# A nanobody against a DUF7768 domain-containing protein

We began with a nanobody whose CDR2 loop lay across a helical stretch of its target, a DUF7768 domain-containing protein. Every structure and outcome here is a computed prediction, untested by experiment.

Target: MGINKYNSEGYYDPTTYEALSNIEKEEKAARRVYRPLVYICSPYAGDVERNVNMARLYSRFAVRNTCIPLAPHLLFPQFMDDGIPAERELVLFMGMVLLTKCEQVWVFGSVISSGMRAEIEKAEKKNIPVRYFTEELEETPCVN

Starting nanobody: EVQLVESGGGLVQAGGSLRLSCVASGIDFYKRVTAWYRQPPGNERDWVATIMGGFEVRADSVKGRFTVSRDNAKNTLYLQMNSLEPEDTATYYCWDDKSSIWGQGTLVTVSS

Structure prediction before any mutation:
């Protein structure tokens, strides 16, 4: 990916150049520090507002711990309707596919929903490490 | 007994700043999921921000203007509000998620 793709006419564009230079600098930094892709496993249904806010906090926690968080329950609800059974089923399937691409699954909280249990079981079948955290962001050796 | 007491509200002109405080007793704010909510006059309570540890998330309407922080030694949650707008007029409430306890609220009025 070349920065010069946007300035083919030879004119200096300091705003575009600065943005592209920042992207390139970040790519070099990422190559120096490996960031595993981790699946964020936490509740969604029920108190949706709270659960979304908590999932965002868990994702920020993963970033600070040098990971790339993947939280499908922060993504798919933006364009899929959980109240339509066919769409819910497809979202669950797509989430499982994404889970199998992650290097780890990070499970948050003490309440494990049926959807979260299915995700944990899938990770175990695929030999993907599962790590457990409290809502207070403390790692625990196991969860009930 | 768990109690949350908000303070720091008042009348401020648009563009101004206020810092709200929430002092807790009966719980230790350290490593608690806590939040700020607000209730505009005649409206439902709206989520403003949530904080856990050193991590915060904020409603889009307040991003860039409001900041949440804690002082664990004083067992106090803060809401720093900058660039206030008349639409920010509301009673602001502190919330502790685990206990499900609200504070009594502190009124912020932003005049144009």
């Amino acid at each position: 990916m070349g920065i010069n793709k946007y300035n083919s006419e030879g004119y200096y564009d300091p705003t575009t150049y600065e943005a592209l230079s920042n992207i390139e600098k970040e790519e070099k930094a990422a190559r120096r520090v490996y960031r595993p892709l981790v699946y964020i496993c936490s509740p969604y249904a029920g108190d949706v507002e709270r659960n979304v806010n908590m999932a965002r906090l868990y994702s920020r926690f993963a970033v600070r711990n040098t990971c790339i968080p993947l939280a499908p329950h922060l993504l798919f609800p933006q364009f899929m309707d959980d109240g339509i059974p066919a769409e819910r089923e497809l979202v669950l399937f797509m989430g499982m596919v994404l889970l199998t691409k992650c290097e780890q699954v990070w499970v948050f909280g003490s309440v494990i929903s049926s959807g979260m249990r299915a995700e944990i079981e899938k990770a175990e079948k695929k030999n993907i490490p599962v790590r457990y955290f409290t809502e207070e962001l403390e790692e625990t050796p196991c969860v009930n | 007994e768990v109690q949350l007491v908000e303070s720091g509200g008042g009348l401020v002109q648009a563009g101004g700043s206020l810092r709200l405080s929430c002092v807790a007793s009966g719980i230790d704010f350290y490593k608690r999921v806590t939040a700020w909510y607000r209730q505009p006059p005649g409206n439902e309570r709206d989520w403003v921000a949530t904080i856990m540890g050193g991590f915060e998330v904020r409603a889009d309407s307040v991003k860039g203007r409001f900041t949440v922080s804690r002082d664990n030694a004083k067992n106090t949650l803060y809401l720093q509000m900058n660039s206030l707008e008349p639409e920010d007029t509301a009673t602001y409430y502190c919330w502790d998620d685990k206990s499900s306890i609200w504070g009594q609220g502190t009124l912020v009025t932003v005049s144009s």

Residues are numbered sequentially along each chain, with no antibody numbering scheme. In CDR2, the binder's F55 rested against target R60, F61, R64 and L137, and its V57 against target N53, R56 and L57. Binder T50 met target L57, while binder M52 reached a target loop at E136 and L137. The backbones of binder G54 and R58 made hydrogen bonds to target R64 and R56, respectively.

Outside that loop, the binder's V33 in CDR1 touched target M54, and its framework W47 touched target N53. In CDR3, D97 formed a salt bridge with target R50. Like charges were close in two places: binder D97 near target E135, and binder K63 near target R56.

## D97→Q

The complex with the D97→Q variant was predicted to be far weaker than the starting one. Glutamine is longer than aspartate and has no charge to offer target R50, and the binder could no longer be placed reliably. We can infer that the salt bridge was worth more than relief from the repulsion of target E135.

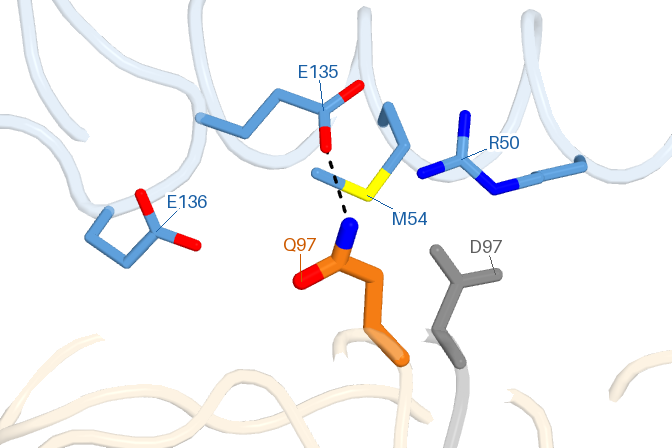
D97→Q beside target R50, M54, E135 and E136, with the old side chain in gray, the new one in orange and target residues in blue. The close-ups each come from a single predicted structure, whose polar contacts are dashed; the discussion ignores those that don't recur across predictions.

## E56→D + D97→N

Following E56→D + D97→N, the binder was expected to bind much more weakly, and its position became uncertain. Its E56, in CDR2, had only grazed target L57 and R60. Asparagine at 97 kept roughly the size of aspartate without the charge, which again points to the bridge with target R50, although we cannot separate the two changes.

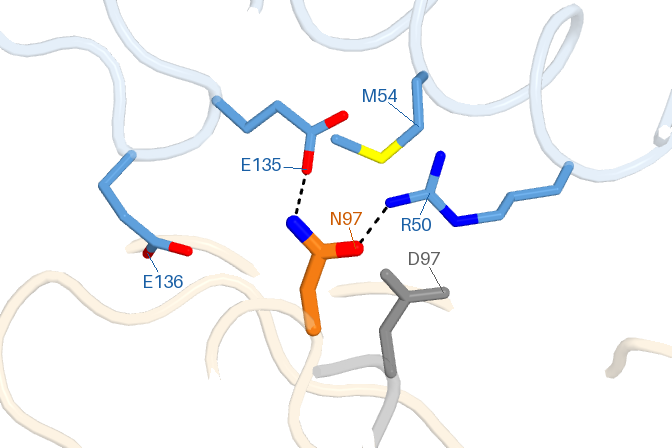
D97→N with target R50, M54, E135 and E136.

## M52→A + G54→E

M52→A + G54→E rendered the binder more potent in the prediction. Alanine gave up methionine's packing against target E136 and L137, leaving only light contact with target L57, E135 and L137. At binder position 54, a salt bridge to target R64 replaced the backbone hydrogen bond. An acid suits that arginine, but either change could have contributed. We carried both forward in the best design so far.

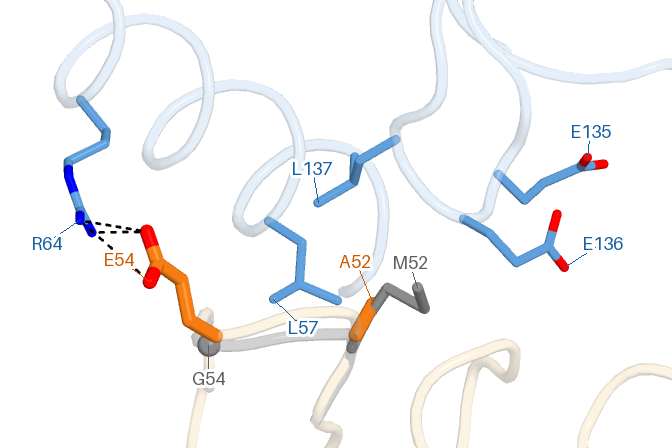
M52→A + G54→E among target L57, R64, E135, E136 and L137.

## V57→W

The modelled complex with V57→W held together far less tightly than that of the best design so far. The binder's valine had fitted against target N53, R56 and L57, whereas tryptophan gave no dependable arrangement. Its large ring system may have been too much for a position so close to the helix.

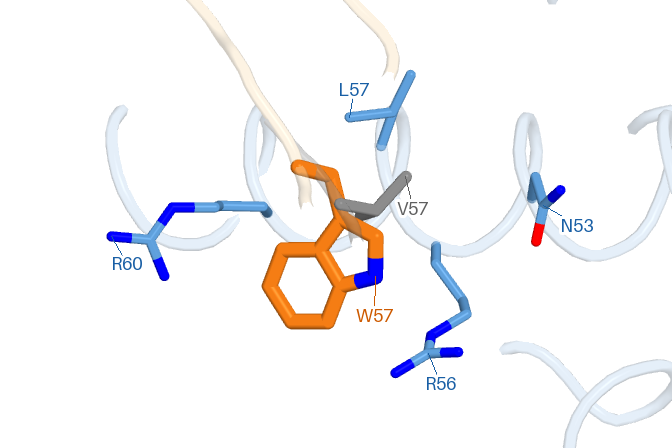
V57→W with target N53, R56, L57 and R60.

## T50→N + D97→E

After T50→N + D97→E, predicted binding fell sharply. Asparagine lost threonine's contact with target L57 and merely brushed target R50 and M54. Glutamate kept the charge at binder position 97, yet lay near target E135 without bridging to R50.

The whole binder shifted. It gained contacts, including a hydrogen bond from its Y37 to target D47, but its V33 left target M54 and its F55 left target F61. So keeping an acid at 97 did not guarantee the bridge, at least alongside this second change.

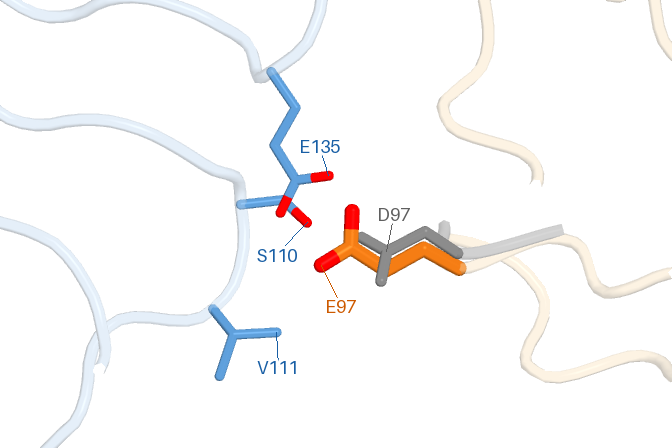
D97→E with target S110, V111 and E135, the old binder superimposed on the new pose.

## E54→Y + E56→V

E54→Y + E56→V made the binder less potent by prediction. Tyrosine made no lasting contact where the binder's glutamate had paired with target R64. Valine at 56 just skimmed target R60, much as its predecessor had. The missing salt bridge is the likelier cause, though the changes came together.

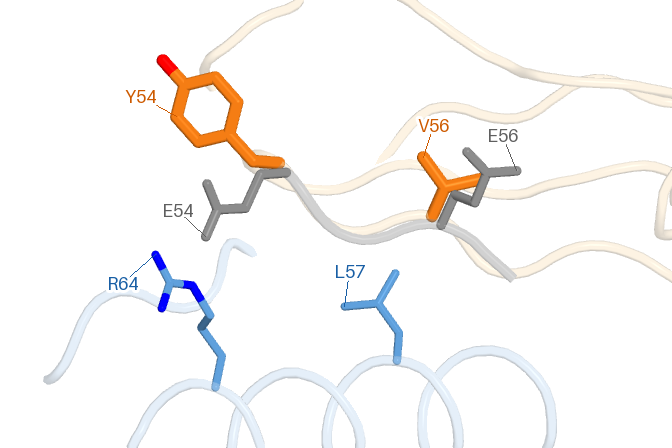
E54→Y + E56→V near target L57 and R64.

## E56→A + D97→K

The E56→A + D97→K variant formed a much weaker computed complex. Alanine lost the faint contacts of binder position 56. Lysine reversed the charge at 97 and packed against target E135, forming a salt bridge there in place of the one to target R50. That looks like a fair exchange, but the outcome suggests that the two bridges were not interchangeable.

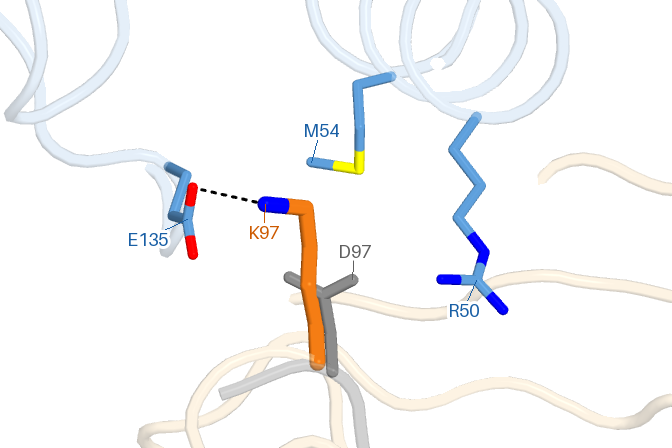
D97→K with target R50, M54 and E135.

## V33→T + E54→H

With V33→T + E54→H, the binder was predicted to bind far more weakly and had no convincing placement. Threonine put a hydroxyl where the binder's valine had packed against target M54 and E135. Histidine removed the negative charge facing target R64. Either could have been costly.

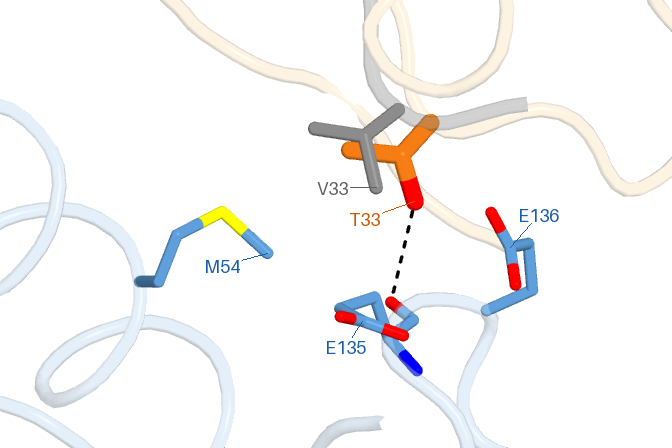
V33→T with target M54, E135 and E136.

## E54→Y + V57→P

E54→Y + V57→P left the binder far less potent in the calculation, with its position unresolved. Tyrosine again removed the acid that paired with target R64. Proline, replacing the valine against target N53, R56 and L57, restricts the backbone and may have distorted CDR2. This pair fared worse than the earlier one containing E54→Y, which casts suspicion on the proline.

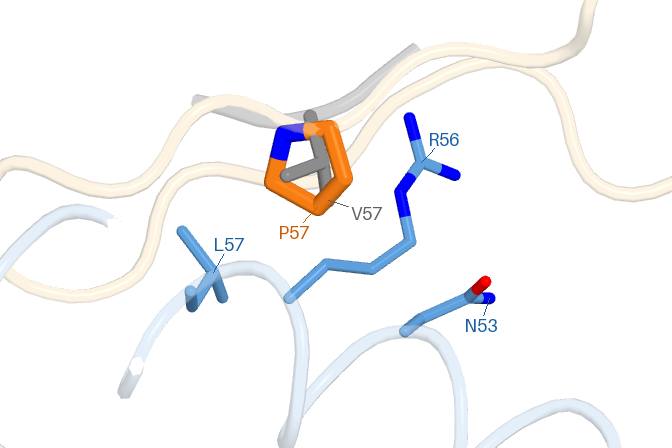
V57→P with target N53, R56 and L57, the variant superimposed on the earlier design's pose.

## F55→I + D97→L

The complex with F55→I + D97→L was predicted to be less tight than that of the best design so far. Isoleucine kept phenylalanine's contacts with target R60, F61 and R64 but lost L137. Leucine rested against target E135, with no bridge to R50.

Elsewhere, binder V33 traded target M54 and E135 for L57 and a backbone hydrogen bond to E136. Binder E56 gained a backbone hydrogen bond to target R60, while binder V57 lost target N53. The new contacts may have cushioned the losses.

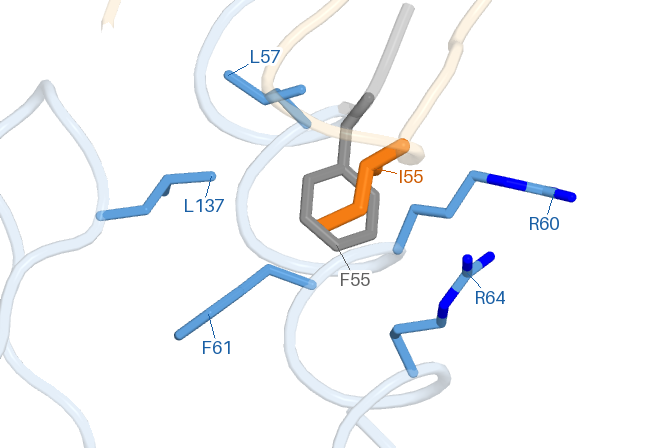
F55→I among target L57, R60, F61, R64 and L137.

## V57→D + D97→T

Following V57→D + D97→T, expected binding was much weaker. Aspartate abandoned valine's place against target N53, R56 and L57 and paired with target R64 instead. Threonine touched target M54 and made a backbone hydrogen bond to target R50, where there had been a salt bridge. Once again, a new charge pair apparently failed to repay what was lost.

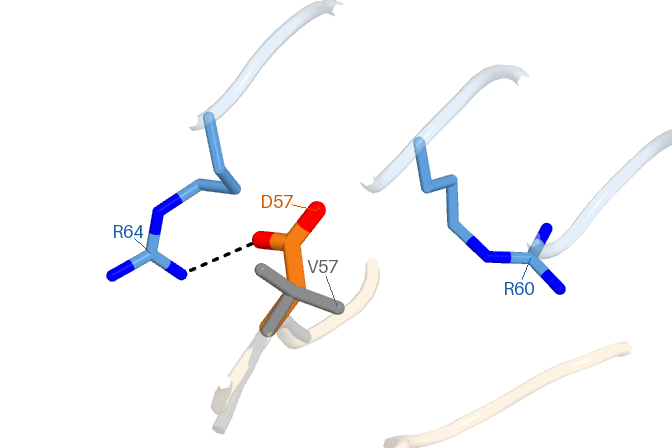
V57→D with target R60 and R64, the old binder superimposed on the new pose.

## A52→Y + F55→V

A52→Y + F55→V greatly reduced predicted potency, and no trustworthy arrangement emerged. The binder's alanine had sat lightly by target L57, E135 and L137, where tyrosine may have been too bulky. Valine, meanwhile, had less reach than the phenylalanine that spanned target R60, F61, R64 and L137. We cannot divide the blame between them.

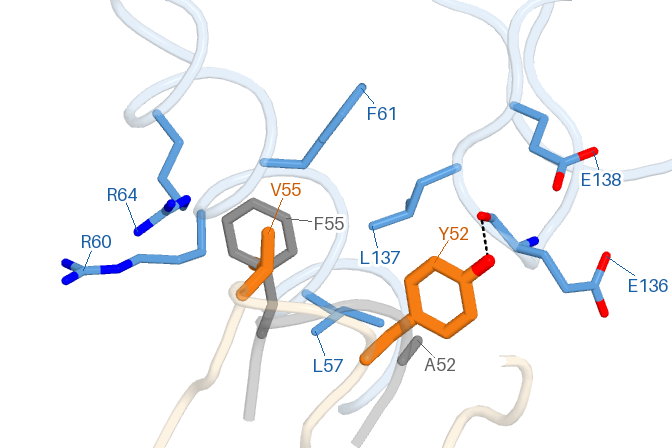
A52→Y + F55→V with target L57, R60, F61, R64, E136, L137 and E138.

## F55→W

The F55→W variant gave a far weaker modelled complex. Tryptophan still lay against target R60 and R64, but lost the contacts phenylalanine had made with target F61 and L137. Because this change came alone, it suggests that fitting among those residues mattered more than extra aromatic surface.

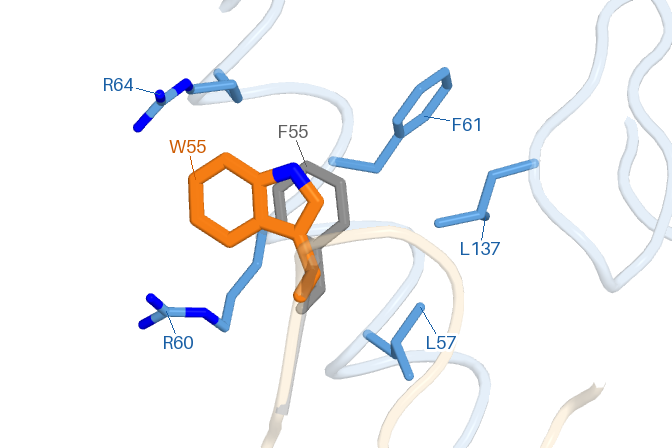
F55→W among target L57, R60, F61, R64 and L137.

## E54→I + D97→R

After E54→I + D97→R, the binder was predicted to bind much less strongly and could not be positioned with confidence. Both acids that had paired with target arginines were gone. Isoleucine offered no charge to target R64, and the new arginine would be expected to repel target R50.

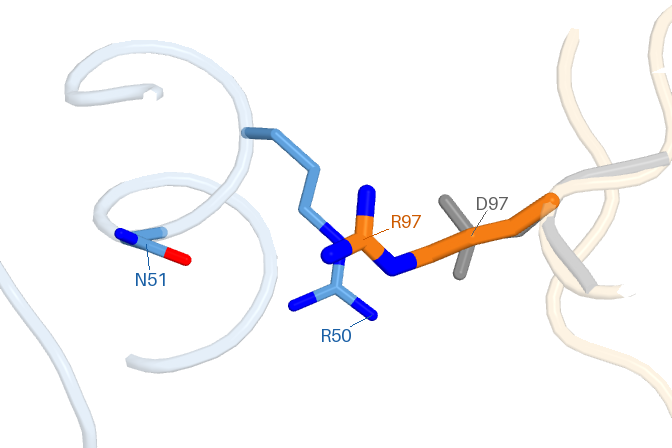
D97→R with target R50 and N51, the variant superimposed on the earlier design's pose.

## G53→K

G53→K made the binder more potent in the prediction. This CDR2 glycine had made no persistent contact. Lysine reached the target's acidic loop, packing against L137 and forming a salt bridge with E138, although binder V57 lost touch with target N53. A long nonpolar stem with a positive tip seems well matched to a leucine beside a glutamate. This variant became the best design so far.

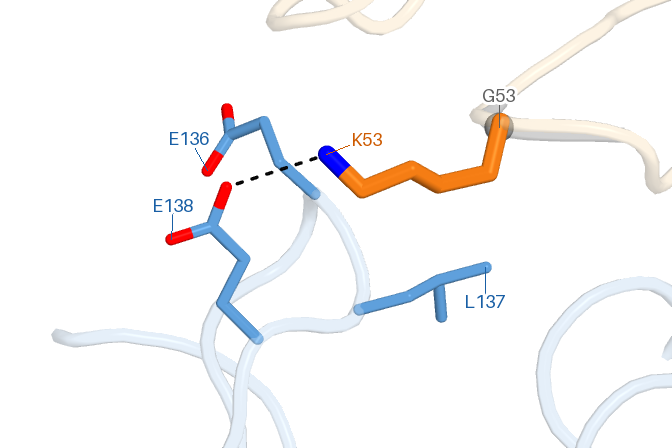
G53→K with target E136, L137 and E138.

## K53→I

The complex with K53→I was computed to be much less tight than the one with lysine. Isoleucine still touched target L137 but could not bridge to E138. Binder V33 also lost target E135, and binder A52 and F55 lost target L57. Nonpolar contact alone was apparently insufficient here, so lysine's charge and reach probably mattered.

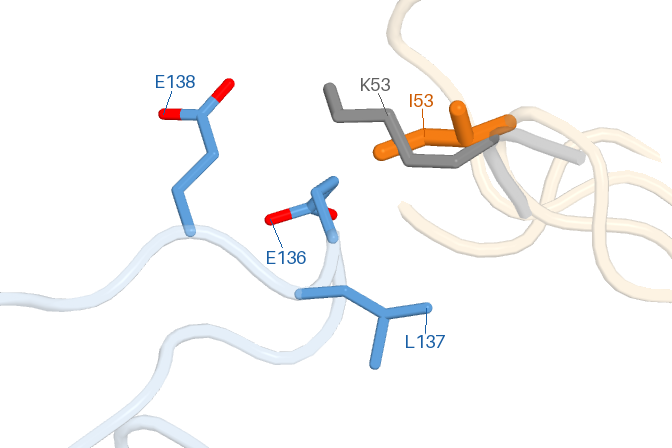
K53→I with target E136, L137 and E138.

## F55→D + E56→I

Following F55→D + E56→I, the binder was predicted to bind more strongly. Aspartate kept all of phenylalanine's neighbors, by now target L57, R60, F61, R64 and L137, and added a salt bridge to R64. Isoleucine only grazed target L57 and R60, where glutamate had grazed R60. Binder E54 gained packing against target R64, while binder A52 lost target L57.

Why should an acid stand in for an aromatic ring? The site is lined with arginines as well as nonpolar residues, so the charge plausibly suited it, though neither change was tested alone. Both were carried forward.

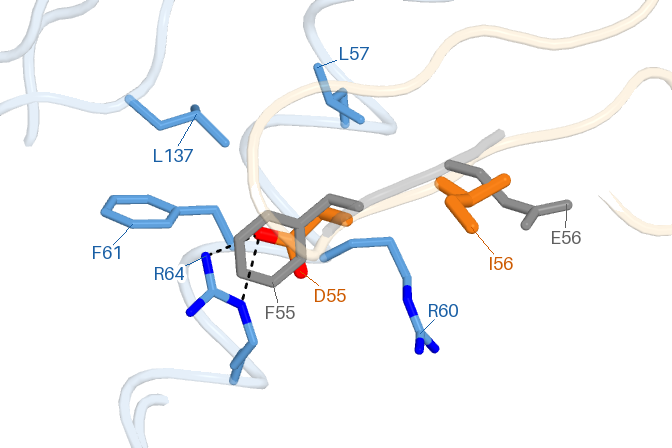
F55→D + E56→I among target L57, R60, F61, R64 and L137.

## V33→F + D55→I

V33→F + D55→I rendered the binder far less potent by prediction, with no reliable placement. Phenylalanine added bulk where the binder's valine had fitted against target M54, E135 and E136. Isoleucine removed the charge that position 55 had offered target R64. Crowding, the lost bridge or both could account for the result.

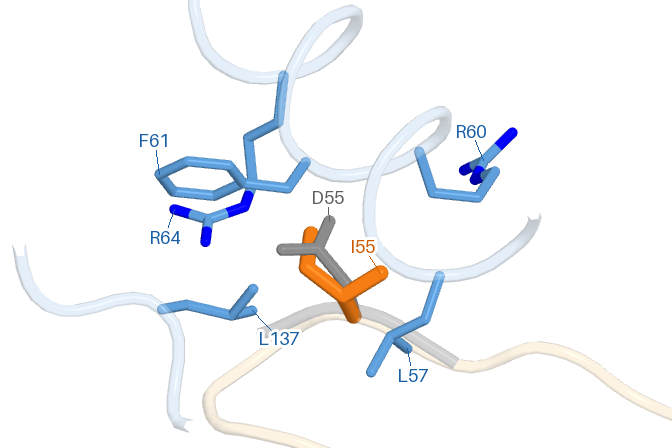
D55→I with target L57, R60, F61, R64 and L137, the variant superimposed on the earlier design's pose.

## What this target wants

The best design overall carried M52→A + G53→K + G54→E + F55→D + E56→I, all in CDR2. It was predicted to bind far better than the start, with a confidently modelled interface.

Final nanobody: EVQLVESGGGLVQAGGSLRLSCVASGIDFYKRVTAWYRQPPGNERDWVATIAKEDIVRADSVKGRFTVSRDNAKNTLYLQMNSLEPEDTATYYCWDDKSSIWGQGTLVTVSS

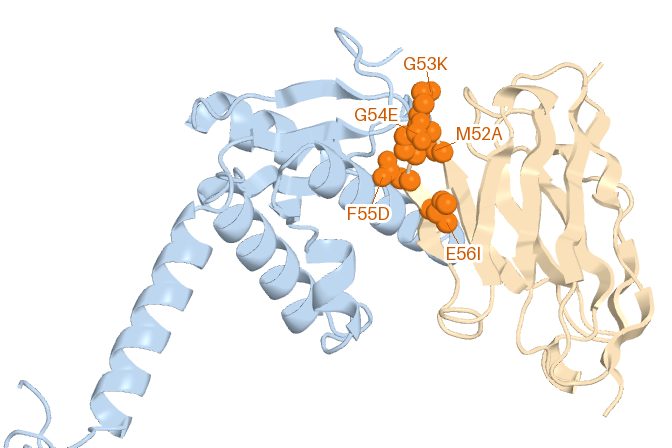
The whole final complex, with the target in pale blue, the binder in pale orange and side chains that differ from the start as orange spheres.

The predictions favor a binder that meets both the target's basic helix and its acidic loop with complementary charges. Lysine at binder position 53 has the clearest support, pairing with target E138, lying against L137 and hydrogen-bonding to the backbone of E136. Acids at binder positions 54 and 55 suit target R64, although each arrived with another change. In the final model, D55 held the salt bridge and E54 packed against that arginine.

They also favor aspartate at binder position 97, facing target R50, despite nearby E135. Every variant that replaced it fared worse, though only glutamine was tried alone. Around these charges, compact side chains seem to fit: binder V33 against target M54 and the loop, A52 against target L137, and V57 against target R56 and L57. Position 56 made little contact. The binder's W47 and R58 backbone kept their contacts but were never varied.

The predictions argue most directly against tryptophan at binder position 55 or 57, isoleucine at 53, and losing the acid at 97. With less certainty, they discourage bulky rings at 33 and 52, and proline or aspartate at 57. Above all, they favor new salt bridges that add to the existing interface over those that come at the cost of its anchors.